# Fitting a nanobody around a tryptophan

A tryptophan on one of the helices of the target, a response regulator receiver protein from Rhodobacterales, is surrounded by residues from a nanobody's framework, CDR2 and CDR3. All structures and effects on binding described here come from computational prediction, not from the bench.

Target sequence: MTKVLIVDDSPEDTEMLRRFCSELPSCVIETAASGSEGVARFEKWHADCVLLDYHLADNNGLSVLADLKARDPFVPVIVLSGRGSEELAAATMKAGATRYLTKRGLSLDMLRTAIEASIRWMQHAALSQRK

Starting nanobody: DVQLVESGGGLVQPGGSLRLSCAASGRTSSLKDMGWFRQAPGKEREFIGAIFLEDDWTTYALSEYGRFTISRDNSKNTLYLQMNSLRPEDTAVYYCAAAREIKGPAEQYFDYWGQGTLVTVSS

Modelled complex:
Amino acid sequence: MTKVLIVDDSPEDTEMLRRFCSELPSCVIETAASGSEGVARFEKWHADCVLLDYHLADNNGLSVLADLKARDPFVPVIVLSGRGSEELAAATMKAGATRYLTKRGLSLDMLRTAIEASIRWMQHAALSQRK
Amino acid sequence: DVQLVESGGGLVQPGGSLRLSCAASGRTSSLKDMGWFRQAPGKEREFIGAIFLEDDWTTYALSEYGRFTISRDNSKNTLYLQMNSLRPEDTAVYYCAAAREIKGPAEQYFDYWGQGTLVTVSS
Repeated sequence: MTKVLIVDDSPEDTEMLRRFCSELPSCVIETAASGSEGVARFEKWHADCVLLDYHLADNNGLSVLADLKARDPFVPVIVLSGRGSEELAAATMKAGATRYLTKRGLSLDMLRTAIEASIRWMQHAALSQRK
Repeated sequence: DVQLVESGGGLVQPGGSLRLSCAASGRTSSLKDMGWFRQAPGKEREFIGAIFLEDDWTTYALSEYGRFTISRDNSKNTLYLQMNSLRPEDTAVYYCAAAREIKGPAEQYFDYWGQGTLVTVSS
């Protein structure tokens, strides 16, 4: 069972992401409409992967990413934006995101691959740190 | 203590294929992750893909889906990057990288780097 937390203040984008995640086998979904709600929900419901919108009304995604990583340095966080840029992609990766995706042209296969790869990468990272 | 040497770069026509090699030497038993990056002139260094040395699981940047394949030869400590359907925008210096710990796909997580091999895709 894979627990996915969606942090996005757009109802339309949240529904799109929820529909994609519902096609994943054994996936349980929680949503948060703000950065502060997202962090609070993560503290109580420790997601296996977080889908994080970069442009939130109450904060930008980098601040939320830092807060999530402070709670669990091995939580995989996929950052999404409506418009991508090379600079934004680089900044999110340097801040600790496992992947950066744009919402334009996002497909189920792209999201599934990103979630699966991100979870597996962070699982190996956690095992590596124990040694 | 770990040296990485890339080879196989060169000039290739659009639509062509090229296989890059990365020979690893030194204290390679400490390595847990290897990968490929590239850097076009004036651009940031870009993650292409990686392989976990424990189980040979591979993962790729989504932009390169289907055209590039990472493999290795365990007996020779050699990592390969097979590139197919090459385009002029693939012109870059290609770097092999390795890490003692698996942390993520960003360049700051890799401890060792080769000097790079130039790939030029041009008619």

Numbering runs sequentially along each chain, without an antibody scheme, and the target's tryptophan is W121. Each variant carries one mutation in the nanobody and is compared with the parent sequence, the best design up to that point.

## The contacts flanking the tryptophan

The nanobody's Q108, in CDR3, hydrogen bonds to the backbone of the target's K94, so what does Q108→W do? The variant ranks far worse, and the parent sequence stays. No reliable pose emerges. Tryptophan probably cannot reproduce the slender amide's hydrogen bond, and its rings may not fit against this helix.

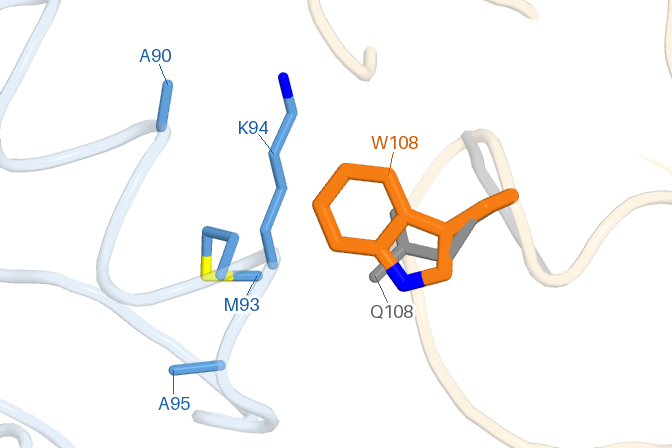
Q108→W laid onto the earlier pose, with the old side chain gray, the new one orange and target residues A90, M93, K94 and A95 blue. Here and below, any dashes link polar atoms that lie close in one sampled model; the description keeps to bonds found in a majority of the models.

In CDR2, F52 rests against the target's W121 and H124. How does a larger aromatic, F52→W, fare? It ranks far worse, and the complex cannot be placed with confidence. The space beside these two target rings may hold a phenyl group but not an indole.

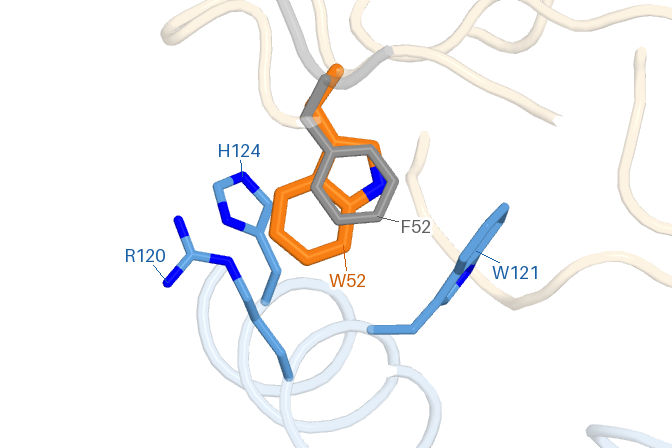
F52→W beside target residues R120, W121 and H124.

Further along CDR2, E54 makes no consistent contact with the target. Does E54→S matter? The variant ranks better and becomes the parent sequence. Serine only grazes the target's H124, so contacts explain little, though removing an unpaired charge from an acidic loop may help.

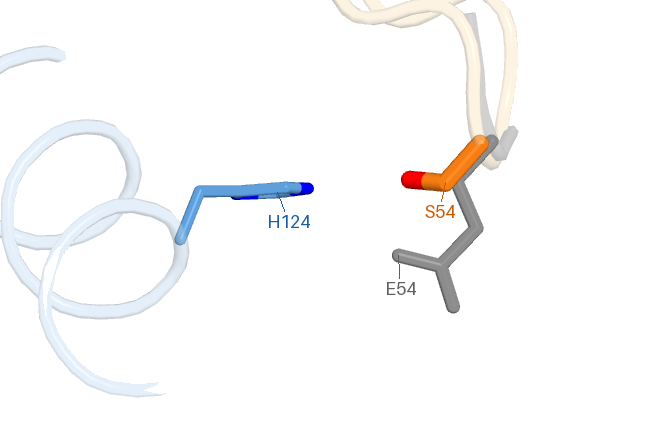
E54→S near the target's H124.

A50, also in CDR2, sets its methyl group against the target's W121. What happens with A50→L? The ranking is far worse, so alanine stays. With no dependable pose to inspect, the likeliest reading is that leucine takes up room the tryptophan needs.

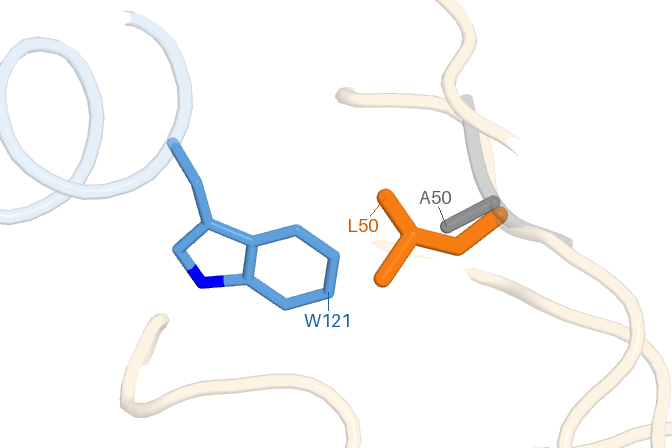
A50→L next to the target's W121.

## CDR3 and the helices facing it

The nanobody's A106 brushes the target's M93 and K94. What follows when A106→G removes its methyl group? This variant ranks better, and G106 joins S54 in the parent sequence. Only the light contact with target M93 remains, and the nanobody's I102 loses a backbone hydrogen bond to target S128. Those losses do not explain a gain, but glycine may relieve crowding or let the loop turn more easily.

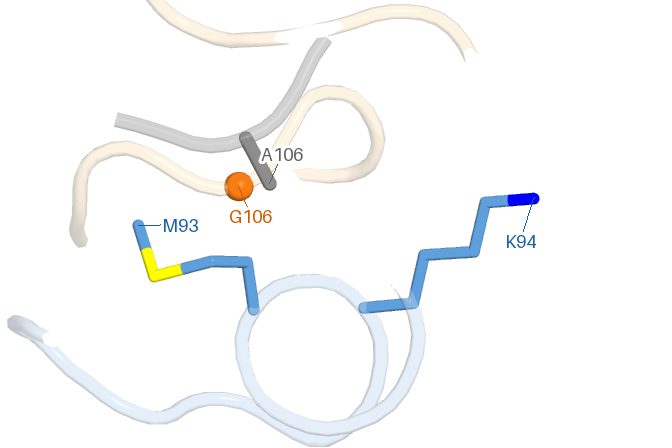
A106→G with target residues M93 and K94.

K103 in the same loop lightly meets the target's W121, M122 and A125. Does K103→R, which keeps the positive charge, change anything? The two rank about the same, and lysine is retained. Arginine keeps those light contacts and just reaches target Q129, while the nanobody's K32 and E101 gain hydrogen bonds to target S128. Such bonds may be worth little where water can supply the same partners.

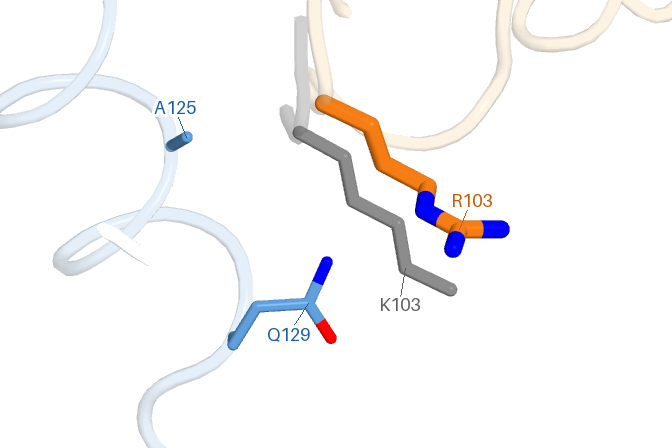
K103→R with target residues A125 and Q129.

The nanobody's P105 nestles among the target's M93, T98 and W121. How does a different ring, P105→Y, compare? It ranks far worse and yields no trustworthy pose. Proline is compact and restrains the backbone, so tyrosine may both overfill the space and loosen the loop.

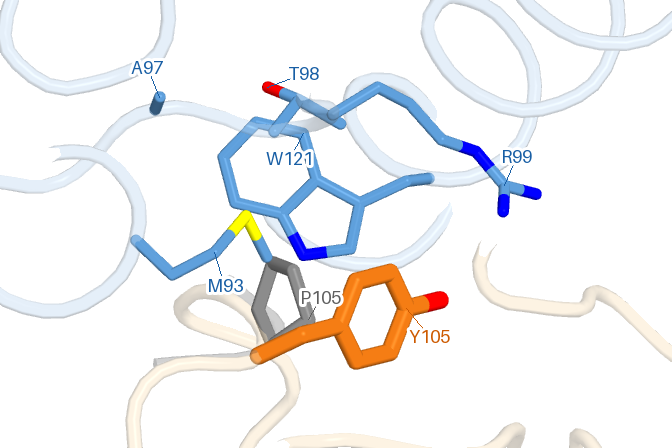
P105→Y among target residues M93, A97, T98, R99 and W121.

Back at the nanobody's K103, with its faint contacts to target W121, M122 and A125, what does K103→Y bring? The variant ranks far worse. Yet tyrosine lies against the target's Q129 and hydrogen bonds to it, and the nanobody's E101 gains a hydrogen bond to target S128. These contacts do not account for the drop. Since arginine is tolerated, the position may prefer a flexible, positive side chain.

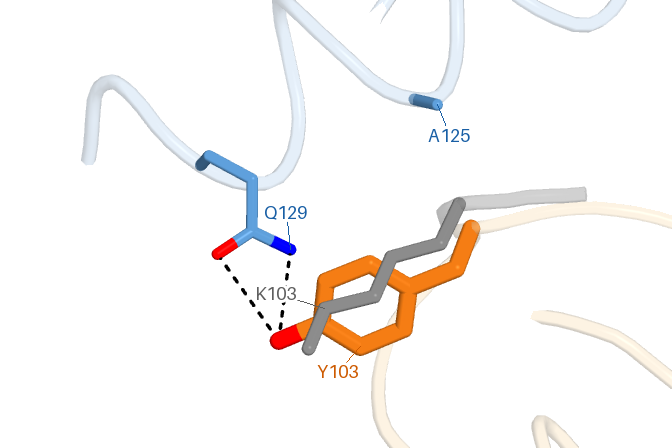
K103→Y with target residues A125 and Q129.

Next door, G104 skims the target's W121 and M122. What comes of giving it a side chain with G104→K? The result ranks far worse than the parent sequence. The nanobody adopts a different pose, in which lysine finds no lasting partner. The original arrangement may depend on glycine's small size or backbone freedom.

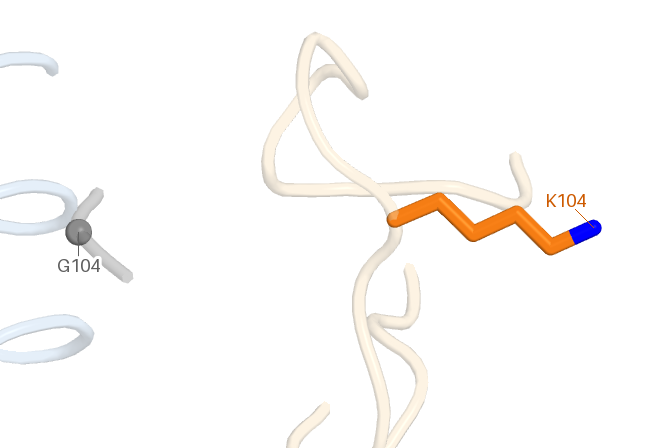
G104→K, with the old binder laid onto the new pose and no target residue close enough to draw.

## The loops around the target's C-terminal helix

The nanobody's F52 still leans on the target's W121 and H124. How does a small, branched replacement, F52→T, perform? It ranks worse, and phenylalanine stays. Threonine keeps the contact with target H124 but loses target W121, which instead gains a hydrogen bond from the nanobody's D33 and packing from its W57. These seem to make up for the missing ring only in part.

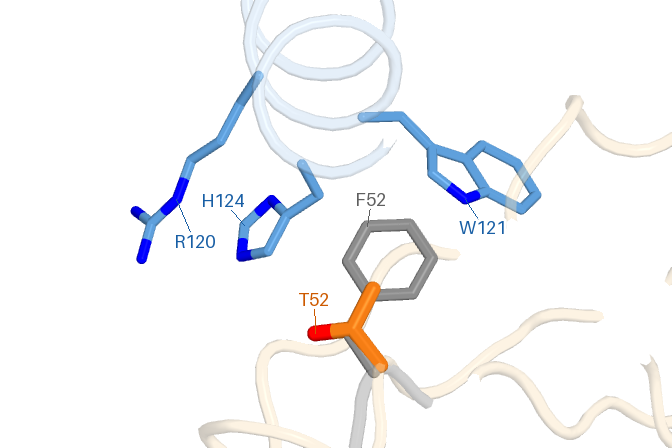
F52→T beside target residues R120, W121 and H124.

In the parent sequence, D33 of CDR1 makes only glancing contact with the target's W121. What does neutralizing it with D33→N do? The variant ranks better, so N33 is carried forward with S54 and G106. Asparagine's own contact remains slight, but the nanobody's W57 now settles against the target tryptophan. A neutral amide is plausibly easier than a charged carboxylate to shield from water beside this aromatic cluster.

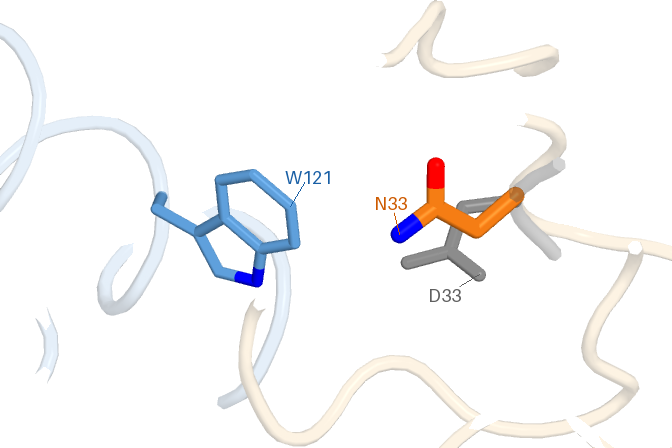
D33→N near the target's W121.

E101, in CDR3, just reaches the target's S128. Does trading this charge for a nonpolar chain, E101→M, make a difference? The ranking is essentially unchanged, and glutamate remains. Methionine merely brushes target Q129, suggesting that neither side chain contributes much at this edge of the site.

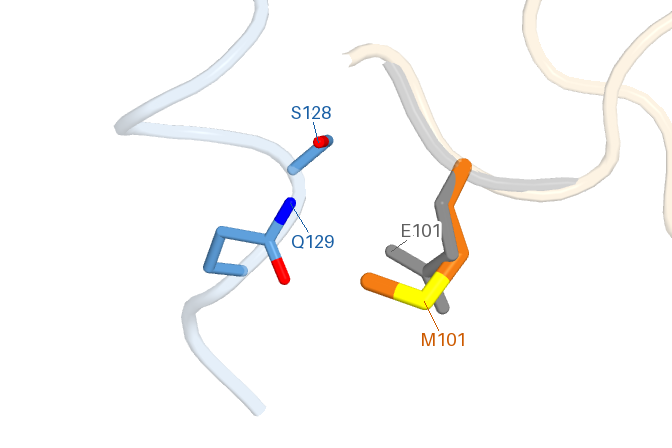
E101→M with target residues S128 and Q129.

The nanobody's G106 sits just within reach of the target's M93. What if G106→I puts a hydrophobic side chain there? It ranks far worse, with no convincing pose. Glycine outranks both alanine and isoleucine here, which points to a tight space or a turn that resists side chains.

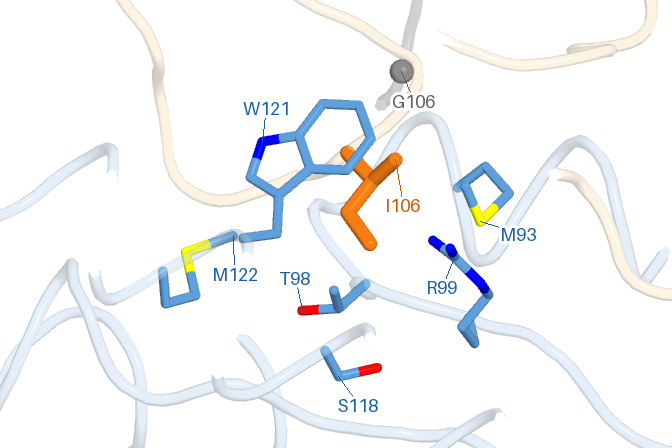
G106→I laid onto the earlier pose, among target residues M93, T98, R99, S118, W121 and M122.

With N33 now in the parent sequence, how does F52→T fare as it again removes the ring lying against target W121 and H124? This time it ranks far worse. Threonine keeps only target H124, and the nanobody's D55 loses its salt bridge to target R120. The nanobody does gain a backbone hydrogen bond from Y60 to target R99, and its I102 meets target W121. The earlier hydrogen bond from nanobody position 33 does not appear, so aspartate may have cushioned the loss of the ring. A mutation's cost can depend on its neighbors.

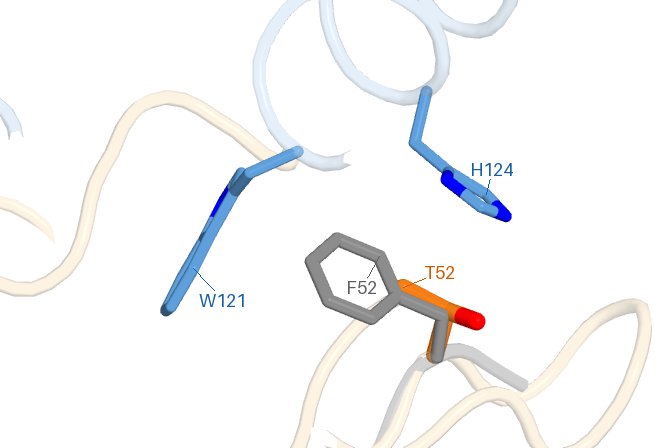
F52→T beside target residues W121 and H124.

D55, in CDR2, forms a salt bridge with the target's R120, and it both hydrogen bonds to and rests on target H124. What does reversing its charge with D55→K do? The variant ranks worse and is set aside. Lysine still lies against the histidine, and the nanobody's I102 gains contact with target W121, but both polar interactions vanish. A positive charge near the arginine probably adds repulsion.

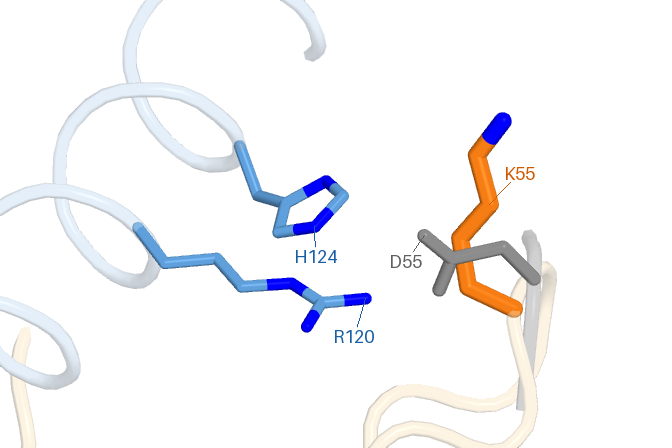
D55→K with target residues R120 and H124.

What about F52→S, which puts a small hydroxyl side chain where the nanobody's ring meets target W121 and H124? Serine ranks far worse. It retains only the histidine contact, although the nanobody's I102 now presses on target W121, and its E101 and the backbone of its I102 hydrogen bond to target S128. With tryptophan, threonine and serine all ranking below it, phenylalanine appears to offer the size and flat surface that suit this spot.

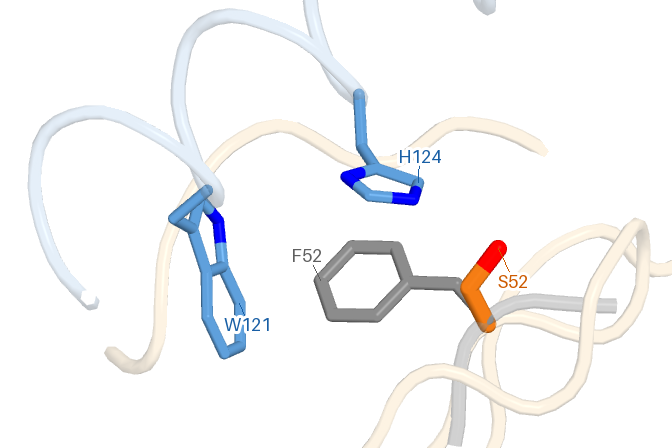
F52→S beside target residues W121 and H124.

## The whole interface

The best design combines D33→N, E54→S and A106→G. It ranks far better than the starting nanobody, and its interface is predicted with confidence.

Final sequence: DVQLVESGGGLVQPGGSLRLSCAASGRTSSLKNMGWFRQAPGKEREFIGAIFLSDDWTTYALSEYGRFTISRDNSKNTLYLQMNSLRPEDTAVYYCAAAREIKGPGEQYFDYWGQGTLVTVSS

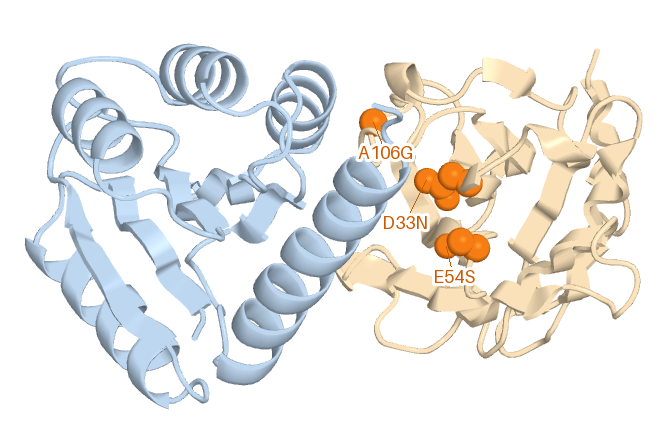
The final complex, with the target pale blue, the nanobody pale orange and the side chains that differ from the start as orange spheres.

The predictions favor a binder that closely surrounds the target's W121. In the nanobody, that means a small A50, a single aromatic ring at F52 and a compact P105. Its F47, W57 and T59 complete the enclosure, although no variant tests them.

Around this core, the predictions favor matched polar partners: an acidic D55 facing target R120 and H124, and the amide of Q108 reaching the backbone of target M93 and K94. The modelled complex also shows untested salt bridges from the framework's K43 and E44 to target E86 and K94, respectively.

At lightly contacting nanobody positions, the preferred side chains are modest ones: neutral asparagine at 33, serine at 54 and glycine at 104 and 106, along with lysine or arginine at 103. For better predicted binding, avoid added bulk at 50, 104, 105, 106 and 108, a larger or much smaller residue at 52, tyrosine at 103 and a positive charge at 55. Extra hydrogen bonds at the rim, near target S128 and Q129, do not by themselves signal a better design.